Mutating a nanobody against a Bradyrhizobium DUF6894 protein

The target, a DUF6894 domain-containing protein from Bradyrhizobium (possibly just one domain of it): MGRYFFDVIADGELTTDEEGMILPDMASVRREVSLSLADLARDTVRREGCPRLAISVRNEDGPICEAVFQWGLETKH

The starting nanobody: EVQLVESGGGLVQPGGSLRLSCAASDYSFSFYRMGWYRQAPGKGREFVAAIFLRSGTNYADSVKGRFTISRDNSKNTVYLQMNSLRAEDTAVYYCAAARYSSPTPDYWGQGTQVTVSS

Co-folded model of the target and the binder:
Amino acid sequence: MGRYFFDVIADGELTTDEEGMILPDMASVRREVSLSLADLARDTVRREGCPRLAISVRNEDGPICEAVFQWGLETKH
Amino acid sequence: EVQLVESGGGLVQPGGSLRLSCAASDYSFSFYRMGWYRQAPGKGREFVAAIFLRSGTNYADSVKGRFTISRDNSKNTVYLQMNSLRAEDTAVYYCAAARYSSPTPDYWGQGTQVTVSS
């Protein structure tokens, strides 16, 4: 059981999570970060916006992991 | 520009339940901290609940254990499930959206009336 902070990086802008979430284990952390990234990615793709999106997870001791979504569309001639 | 539209208010007896919904008109819905606030007659607007990402929730002490905030990011909708309602919960309930790092909401809905009376 610990407190984890989910910072969002979009279009090079970092937005820090000041509140955090209490989660029981790393499996829960991985589930939260992956599902949250998927939701953010869906919104970004619908806007044809940010090609790279990340959520960086940290606890009181520092960084733990980072989930990244990157996409692109290329027209072939 | 975010537009927020609340629904689900009404009249209930003490101990009853209501579920409020708020639909948002924005492609960036998942990036917002969504929340519910309320204003009783003759009083200031007070914080009720907020949700960040999928499950980062925070509640006013007066509603903890009775109210649950949730969201469906695919439908651009946030919900407030209100259980064990009391007369003191009577108020206009407002949906609000804040930019990610903002301590206060940037956008407000029109409000929906909740009345708890026997």

The site combines a target helix, which carries acidic E32, D39 and D43, nonpolar L40 and basic R47, with strand residues such as F6, V8 and M21 and an acidic loop running from D17 to E19. The binder's CDR1 loop lies along the helix, CDR2 meets both helix and strands, and CDR3 reaches the strands.

All structures here are predicted, and every effect on binding is a judgment computed from the modelled interface, with nothing measured. Residues are numbered sequentially along each chain, without an antibody numbering scheme. Each round mutates the parent, meaning the best binder design so far.

Round 1. Q: Binder Y27 in CDR1 rests against target R47. What does Y27F do? A: It ranks about level with the parent, which stays in place. F27 still rests on target R47, and binder D26 gains a salt bridge to that arginine. The tyrosine hydroxyl seems to contribute little.

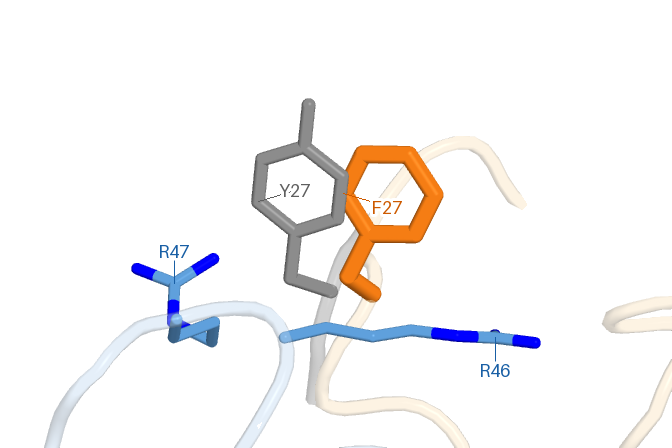
Y27F beside target R46 and R47, with the old side chain in gray, the new one in orange and target residues in blue. These views use one predicted model apiece and draw its polar contacts as dashes; the text goes by what most predictions agree on, which may be fewer bonds.

Round 2. Q: Binder F52 in CDR2 only grazes target F6, D17 and M21. How does F52N fare? A: The variant ranks far worse and is dropped. It has no reliable predicted placement on the target. Light as its contacts are, the ring may provide nonpolar bulk that a small, polar amide cannot.

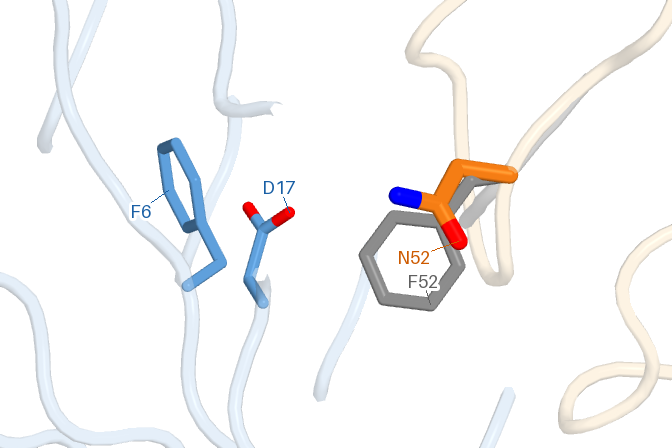
F52N laid onto the parent's pose, with target F6 and D17.

Round 3. Q: What if the same ring, at the edge of target F6, D17 and M21, is replaced through F52L? A: The design scores about the same as the parent, so F52 stays. L52 lightly brushes target D17 and M21. Set beside asparagine, leucine suggests that nonpolar bulk is enough to maintain this position, even without an aromatic ring.

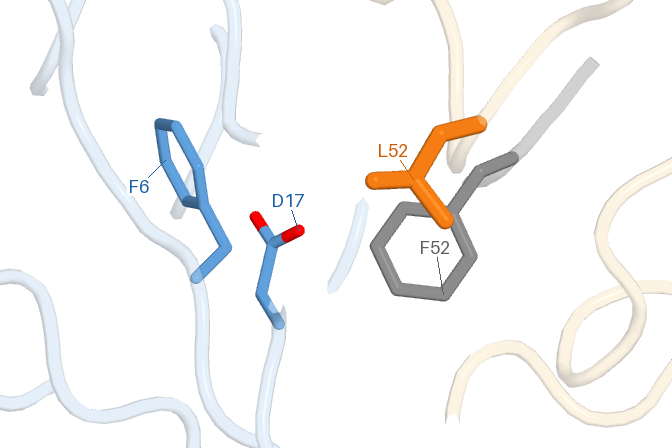
F52L with target F6 and D17.

Round 4. Q: Binder L53 nestles against target F6, M21 and S36, binder G56 skims target M21, and P103 in CDR3 has no lasting contact. What comes of L53G, G56I and P103S together? A: They score far below the parent and are discarded. No convincing pose emerges. Stripping leucine from a largely nonpolar patch and adding bulk at position 56 could both hurt, but this round cannot separate the mutations.

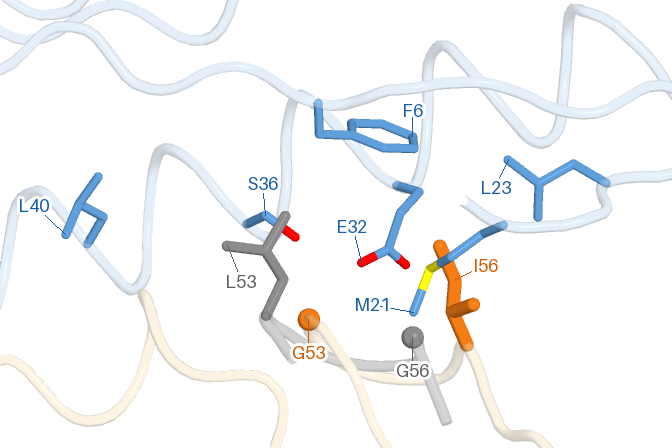
L53G and G56I with target F6, M21, L23, E32, S36 and L40.

Round 5. Q: Binder G56 makes only glancing contact with target M21. What happens with G56F alone? A: It ranks far worse, and glycine stays. The binder can no longer be placed with confidence. A ring can pair well with methionine, but this spot may lack room, or the loop may need a backbone shape that glycine adopts most easily.

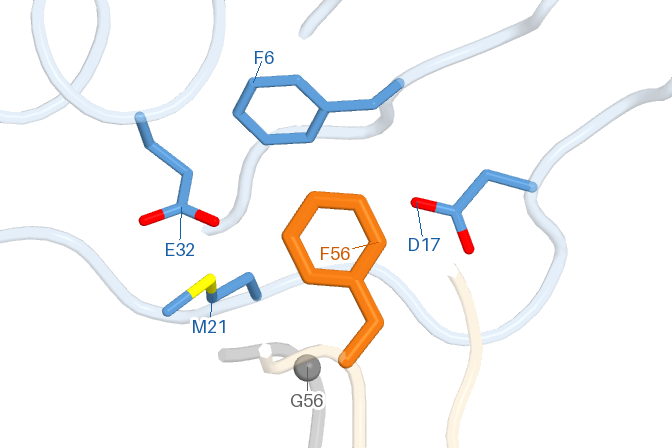
G56F with target F6, D17, M21 and E32.

Round 6. Q: How does Y27N affect the design, replacing the ring that leans on target R47 with a small amide? A: The ranking hardly moves, and the parent is retained. N27 only brushes target D43, R46 and R47. Binder S28 loses its hydrogen bond to target R47, while binder S30 gains one to the backbone of target D39. A ring at position 27 appears dispensable.

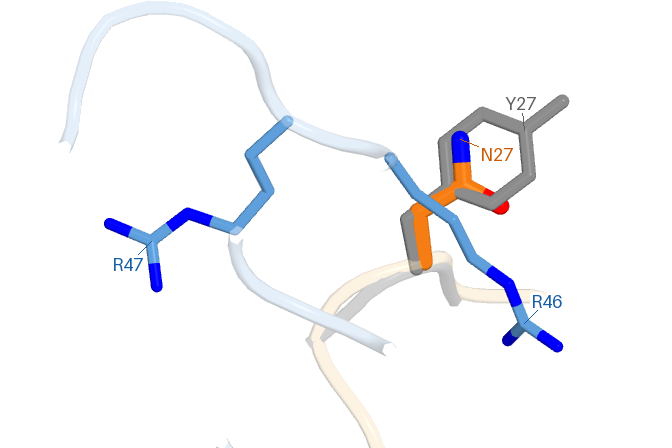
Y27N with target R46 and R47.

Round 7. Q: Binder A98 in CDR3 makes no consistent contact with the target. What is the effect of A98G? A: This design ranks better and becomes the parent. G98 has no steady contact either, but binder F52 now packs against target E19, and binder R54 leaves target S36. The contacts do not clearly explain the gain; removing a methyl group may let the loops settle differently.

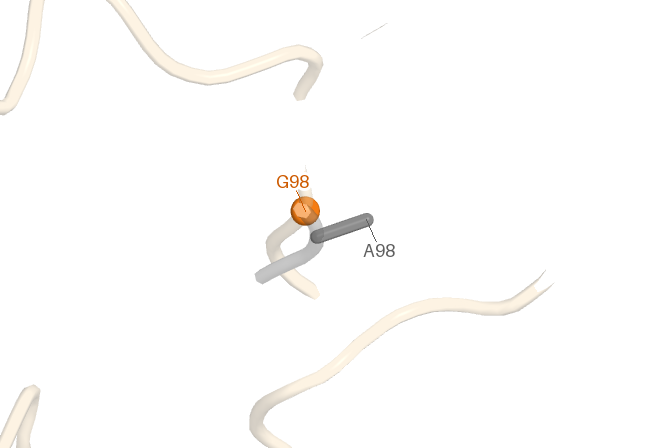
A98G, with no target residue near enough to draw.

Round 8. Q: Binder S30 sits against target D39 and L40 and hydrogen-bonds to target D43 through both side chain and backbone. How does S30Y compare? A: It scores far below the parent and is set aside. Y30 still touches target D39 and L40, but both bonds to D43 vanish. So do the bonds from binder F29 to target D43 and from binder S28 to target R47. The large ring probably displaces CDR1 from its bonding position.

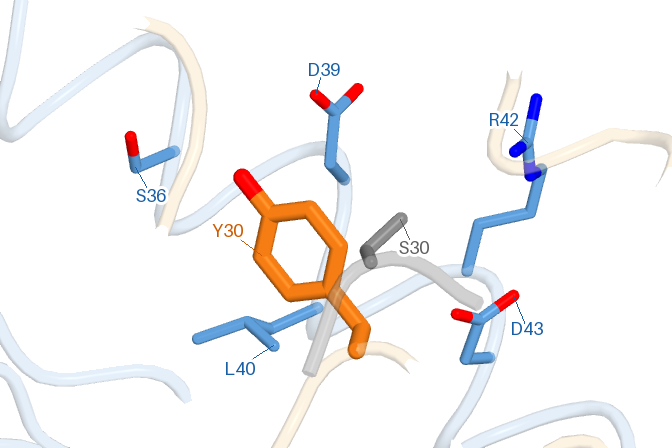
S30Y with target S36, D39, L40, R42 and D43.

Round 9. Q: In the binder's CDR2, F52 now lies against target D17, E19, G20 and M21, L53 covers target F6, M21 and S36, and S55 hydrogen-bonds to target E32. What do F52T, L53I and S55M do? A: The combination ranks far worse and is not kept. Its pose is uncertain. Less bulk at 52, altered branching at 53 and a missing hydroxyl at 55 are all plausible causes, none tested alone here.

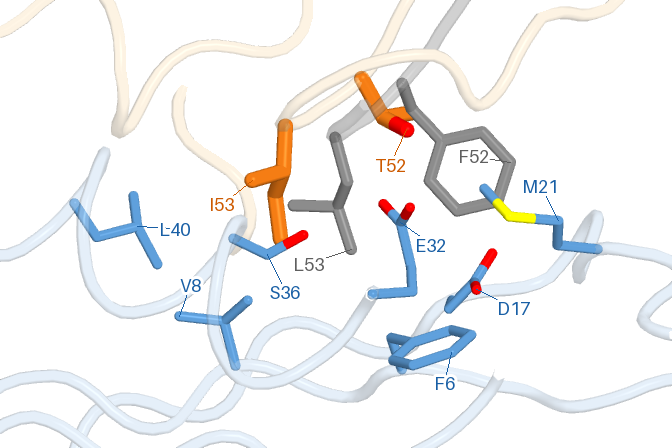
L53I and F52T with target F6, V8, D17, M21, E32, S36 and L40.

Round 10. Q: Binder F29 bonds through its backbone to target D43, while binder S55 and N58 hydrogen-bond to target E32 and E19 respectively. Where do F29W, S55A and N58D land? A: They score far below the parent, which carries on unchanged. No dependable complex is predicted. Alanine has no hydroxyl to offer, aspartate may repel target E19, and tryptophan may crowd CDR1, though the share of each is unknown.

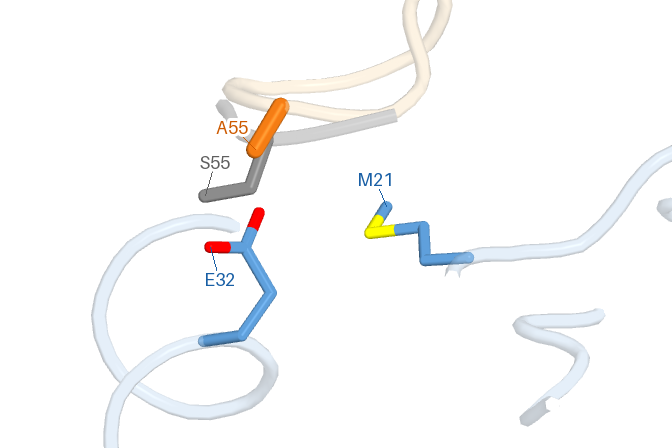
S55A with target M21 and E32.

Round 11. Q: Binder Y27 touches target R46 and R47, binder S30 meets target D39, L40 and D43, and binder S55 bonds to target E32. What follows from Y27D, S30H and S55K? A: The variant ranks far worse and is dropped. Its pose shifts: D27 contacts target R47, H30 rests on target D43 without hydrogen bonds, and K55 scarcely reaches target E32. Binder F31 and F52 pick up target T15, but binder R33 loses its salt bridge to target E19, and binder S28 and F29 lose their bonds to the helix. Matching charges apparently cannot offset the disturbed fit.

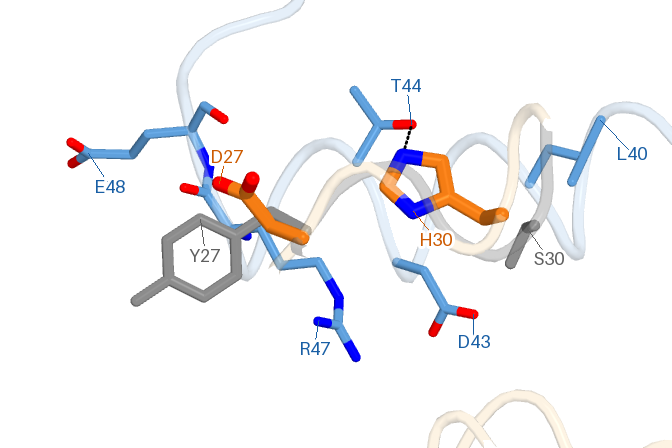
S30H and Y27D, with the parent laid onto the new pose, beside target L40, D43, T44, R47 and E48.

Round 12. Q: Binder F52 lies along target D17, E19, G20 and M21. What does the extra hydroxyl of F52Y do? A: The design scores above the parent and replaces it. Y52 hydrogen-bonds to target D17 and the backbone of target G20 while retaining most of the packing, and binder R33 now also packs against target E19. Tyrosine likely suits this border between nonpolar and acidic surface because it keeps the bulk and adds a polar tip.

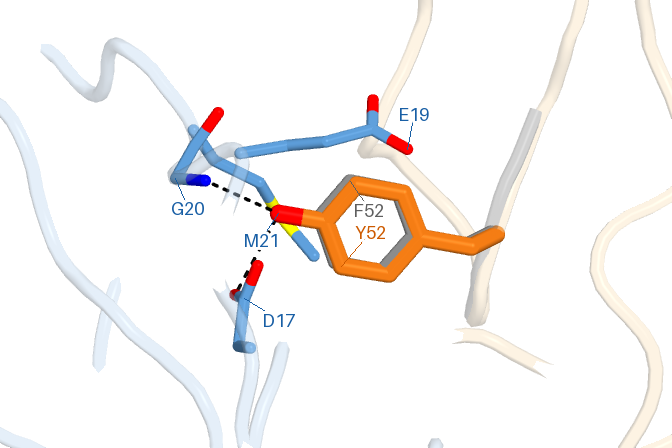
F52Y with target D17, E19, G20 and M21.

Round 13. Q: In this parent, binder S30 touches target D39 and L40 and hydrogen-bonds to target R42 and D43. How does S30G rank? A: Far worse, so serine stays. G30 makes only faint contact with target L40 and D43, and binder F29 loses its backbone bond to D43. Since shrinking the residue hurts as enlarging it does, serine probably supplies both a close fit and a well-placed hydroxyl.

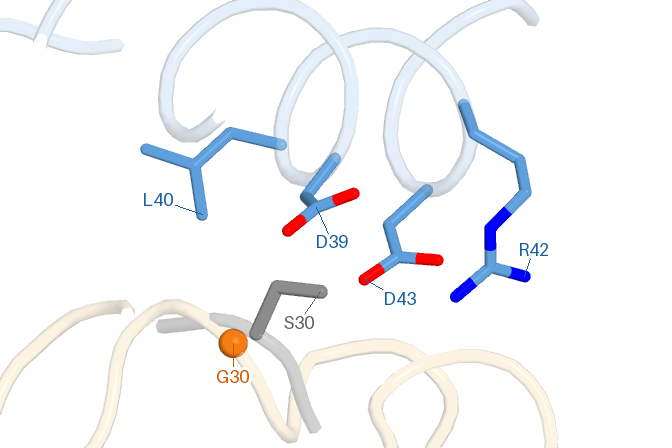
S30G with target D39, L40, R42 and D43.

Round 14. Q: Binder G56 still just skims target M21. What about G56T? A: It scores far below the parent and is rejected. The prediction settles on no trustworthy pose. Threonine is much smaller than phenylalanine, but it branches next to the backbone and may likewise crowd or strain the loop.

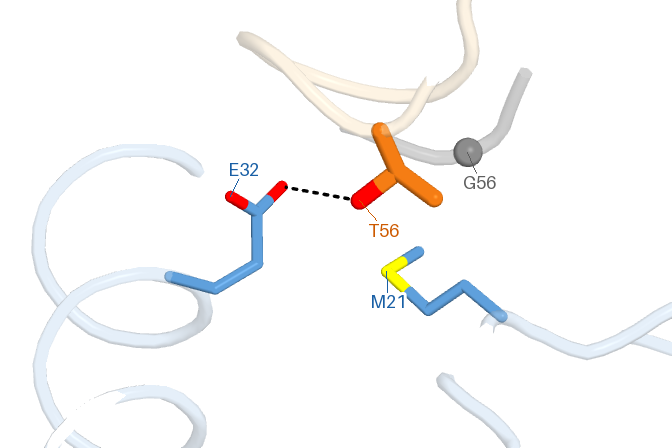
G56T with target M21 and E32.

Round 15. Q: What does G56S do at the same spot on the fringe of target M21? A: It too ranks far worse, leaving G56 in place. S56 hydrogen-bonds to target D17 and touches target G20, and binder R54 gains a salt bridge to target E32. However, binder Y52 loses its bond to target D17, and binder F31 leaves target A10. Even a small side chain seems to rearrange the interface at a cost the new contacts do not repay.

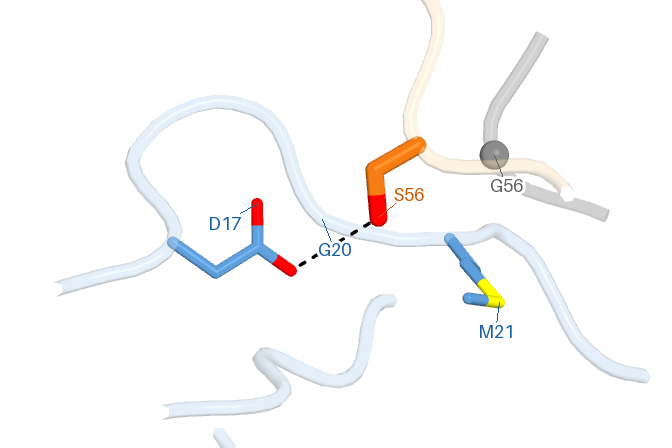
G56S with target D17, G20 and M21.

Round 16. Q: Binder S30 contacts target D39, L40, R42 and D43. What happens when S30R brings a positive charge there? A: The variant scores far below the parent and goes no further. It cannot be docked with any certainty. Arginine could in principle pair with the aspartates, but it is probably too long for a place where the binder's backbone bonds directly to the helix.

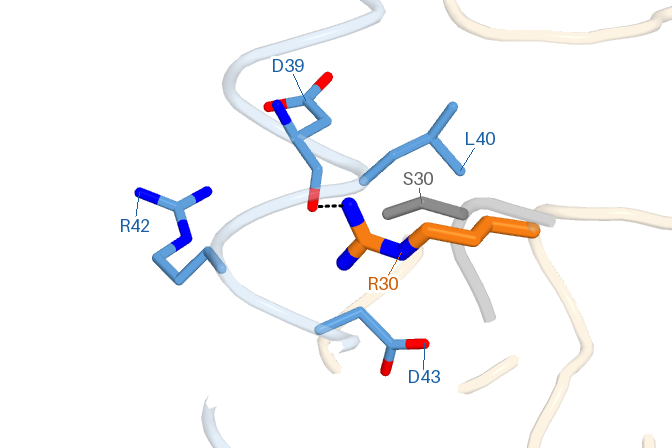
S30R with target D39, L40, R42 and D43.

Round 17. Q: Binder R54 forms a salt bridge with target D39, lies against target L35 and bonds through its backbone to target E32. How does R54Q fare? A: It ranks far worse, and arginine is retained. No clear pose is found. Glutamine is shorter and neutral, so the loss of charge pairing with this acidic stretch of helix is a likely cause.

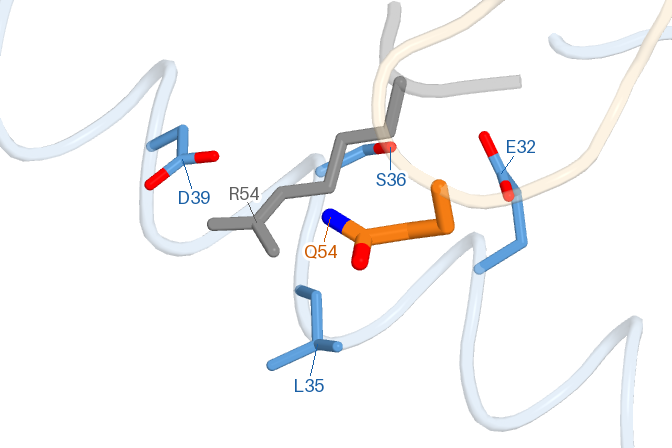
R54Q with target E32, L35, S36 and D39.

Round 18. Q: Binder Y27 rests on target R47, binder S28 hydrogen-bonds to it, and binder P103 has no regular target partner. What results from Y27F, S28P and P103S? A: The design ranks better and becomes the parent. F27 bonds to target R47 through its backbone, and P28 packs against that arginine. Binder Y52 trades its bond to target D17 for one to the backbone of target F6, while binder N58 and Y100 gain contacts with target E19 and E18 respectively. Proline may stiffen CDR1 in a useful shape, but although Y27F alone made little difference earlier, no single mutation can be credited.

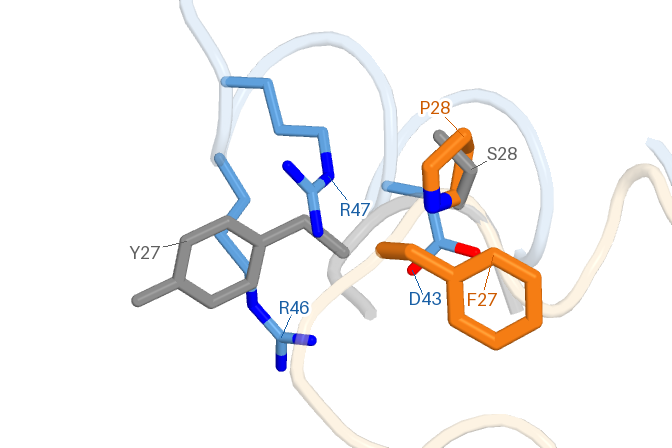
Y27F and S28P with target D43, R46 and R47.

Round 19. Q: Binder D26 forms a salt bridge with target R47, binder L53 covers target F6, M21 and S36, and binder S55 bonds to target E32. What do D26T, L53E and S55Y do? A: Together they score far below the parent and are discarded. The binder's placement becomes unreliable. Removing a charge pair, putting an acid on a nonpolar patch and crowding target E32 could each contribute.

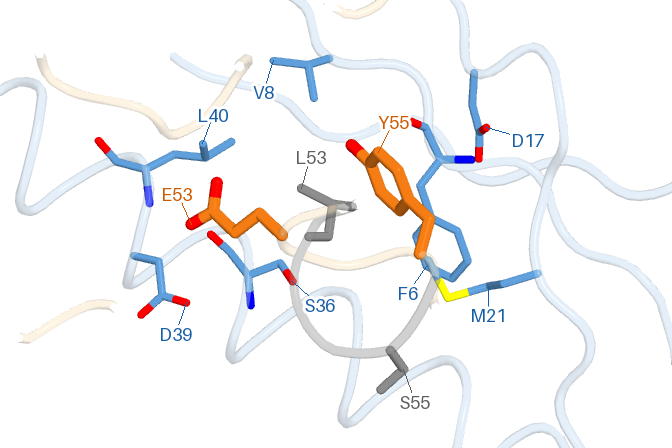
S55Y and L53E laid onto the parent's pose, with target F6, V8, D17, M21, S36, D39 and L40.

The best design overall is that of round 18, which carries Y27F, S28P, F52Y, A98G and P103S. It ranks far better than the start, and its interface is predicted with confidence.

Its sequence: EVQLVESGGGLVQPGGSLRLSCAASDFPFSFYRMGWYRQAPGKGREFVAAIYLRSGTNYADSVKGRFTISRDNSKNTVYLQMNSLRAEDTAVYYCAAGRYSSSTPDYWGQGTQVTVSS

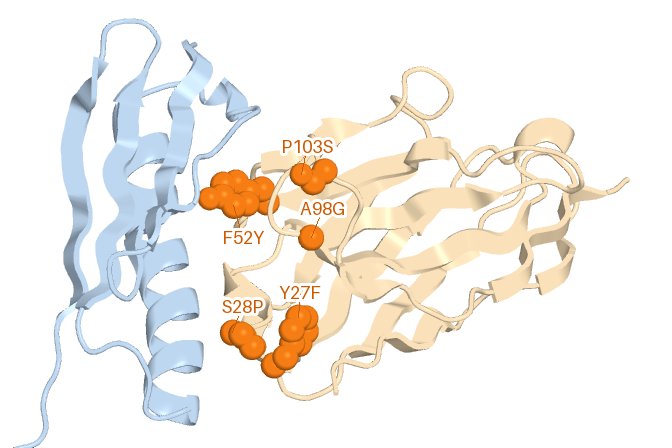
The whole final complex, with the target in pale blue, the binder in pale orange and side chains that differ from the start as orange spheres.

What does this target want from a binder? Along the helix, the predictions favor a small hydrogen-bonding serine at binder position 30, which joins the backbone of binder F29 in holding target D43, and a long, positive arginine at 54 facing target D39. In CDR2 they also favor glycine at 56 and a bulky, largely nonpolar residue at 52, where leucine matches phenylalanine and tyrosine ranks better. Glycine is preferred to alanine at 98, despite making no steady contact.

Binder L53 on target F6 and M21, and binder S55 on target E32, look worth keeping, although they change only alongside other mutations. Position 27 is tolerant, and P28 and S103 are supported only as part of a combination. The final model also sets binder F31 against target V8, L40 and the target's own L53, binder R33 and N58 against target E19, and binder S101 and S102 against target E18, though none of these is tested alone.

For predicted binding, the things to avoid are a side chain at 56, a larger or absent one at 30, a small polar residue at 52 and loss of the positive charge at 54.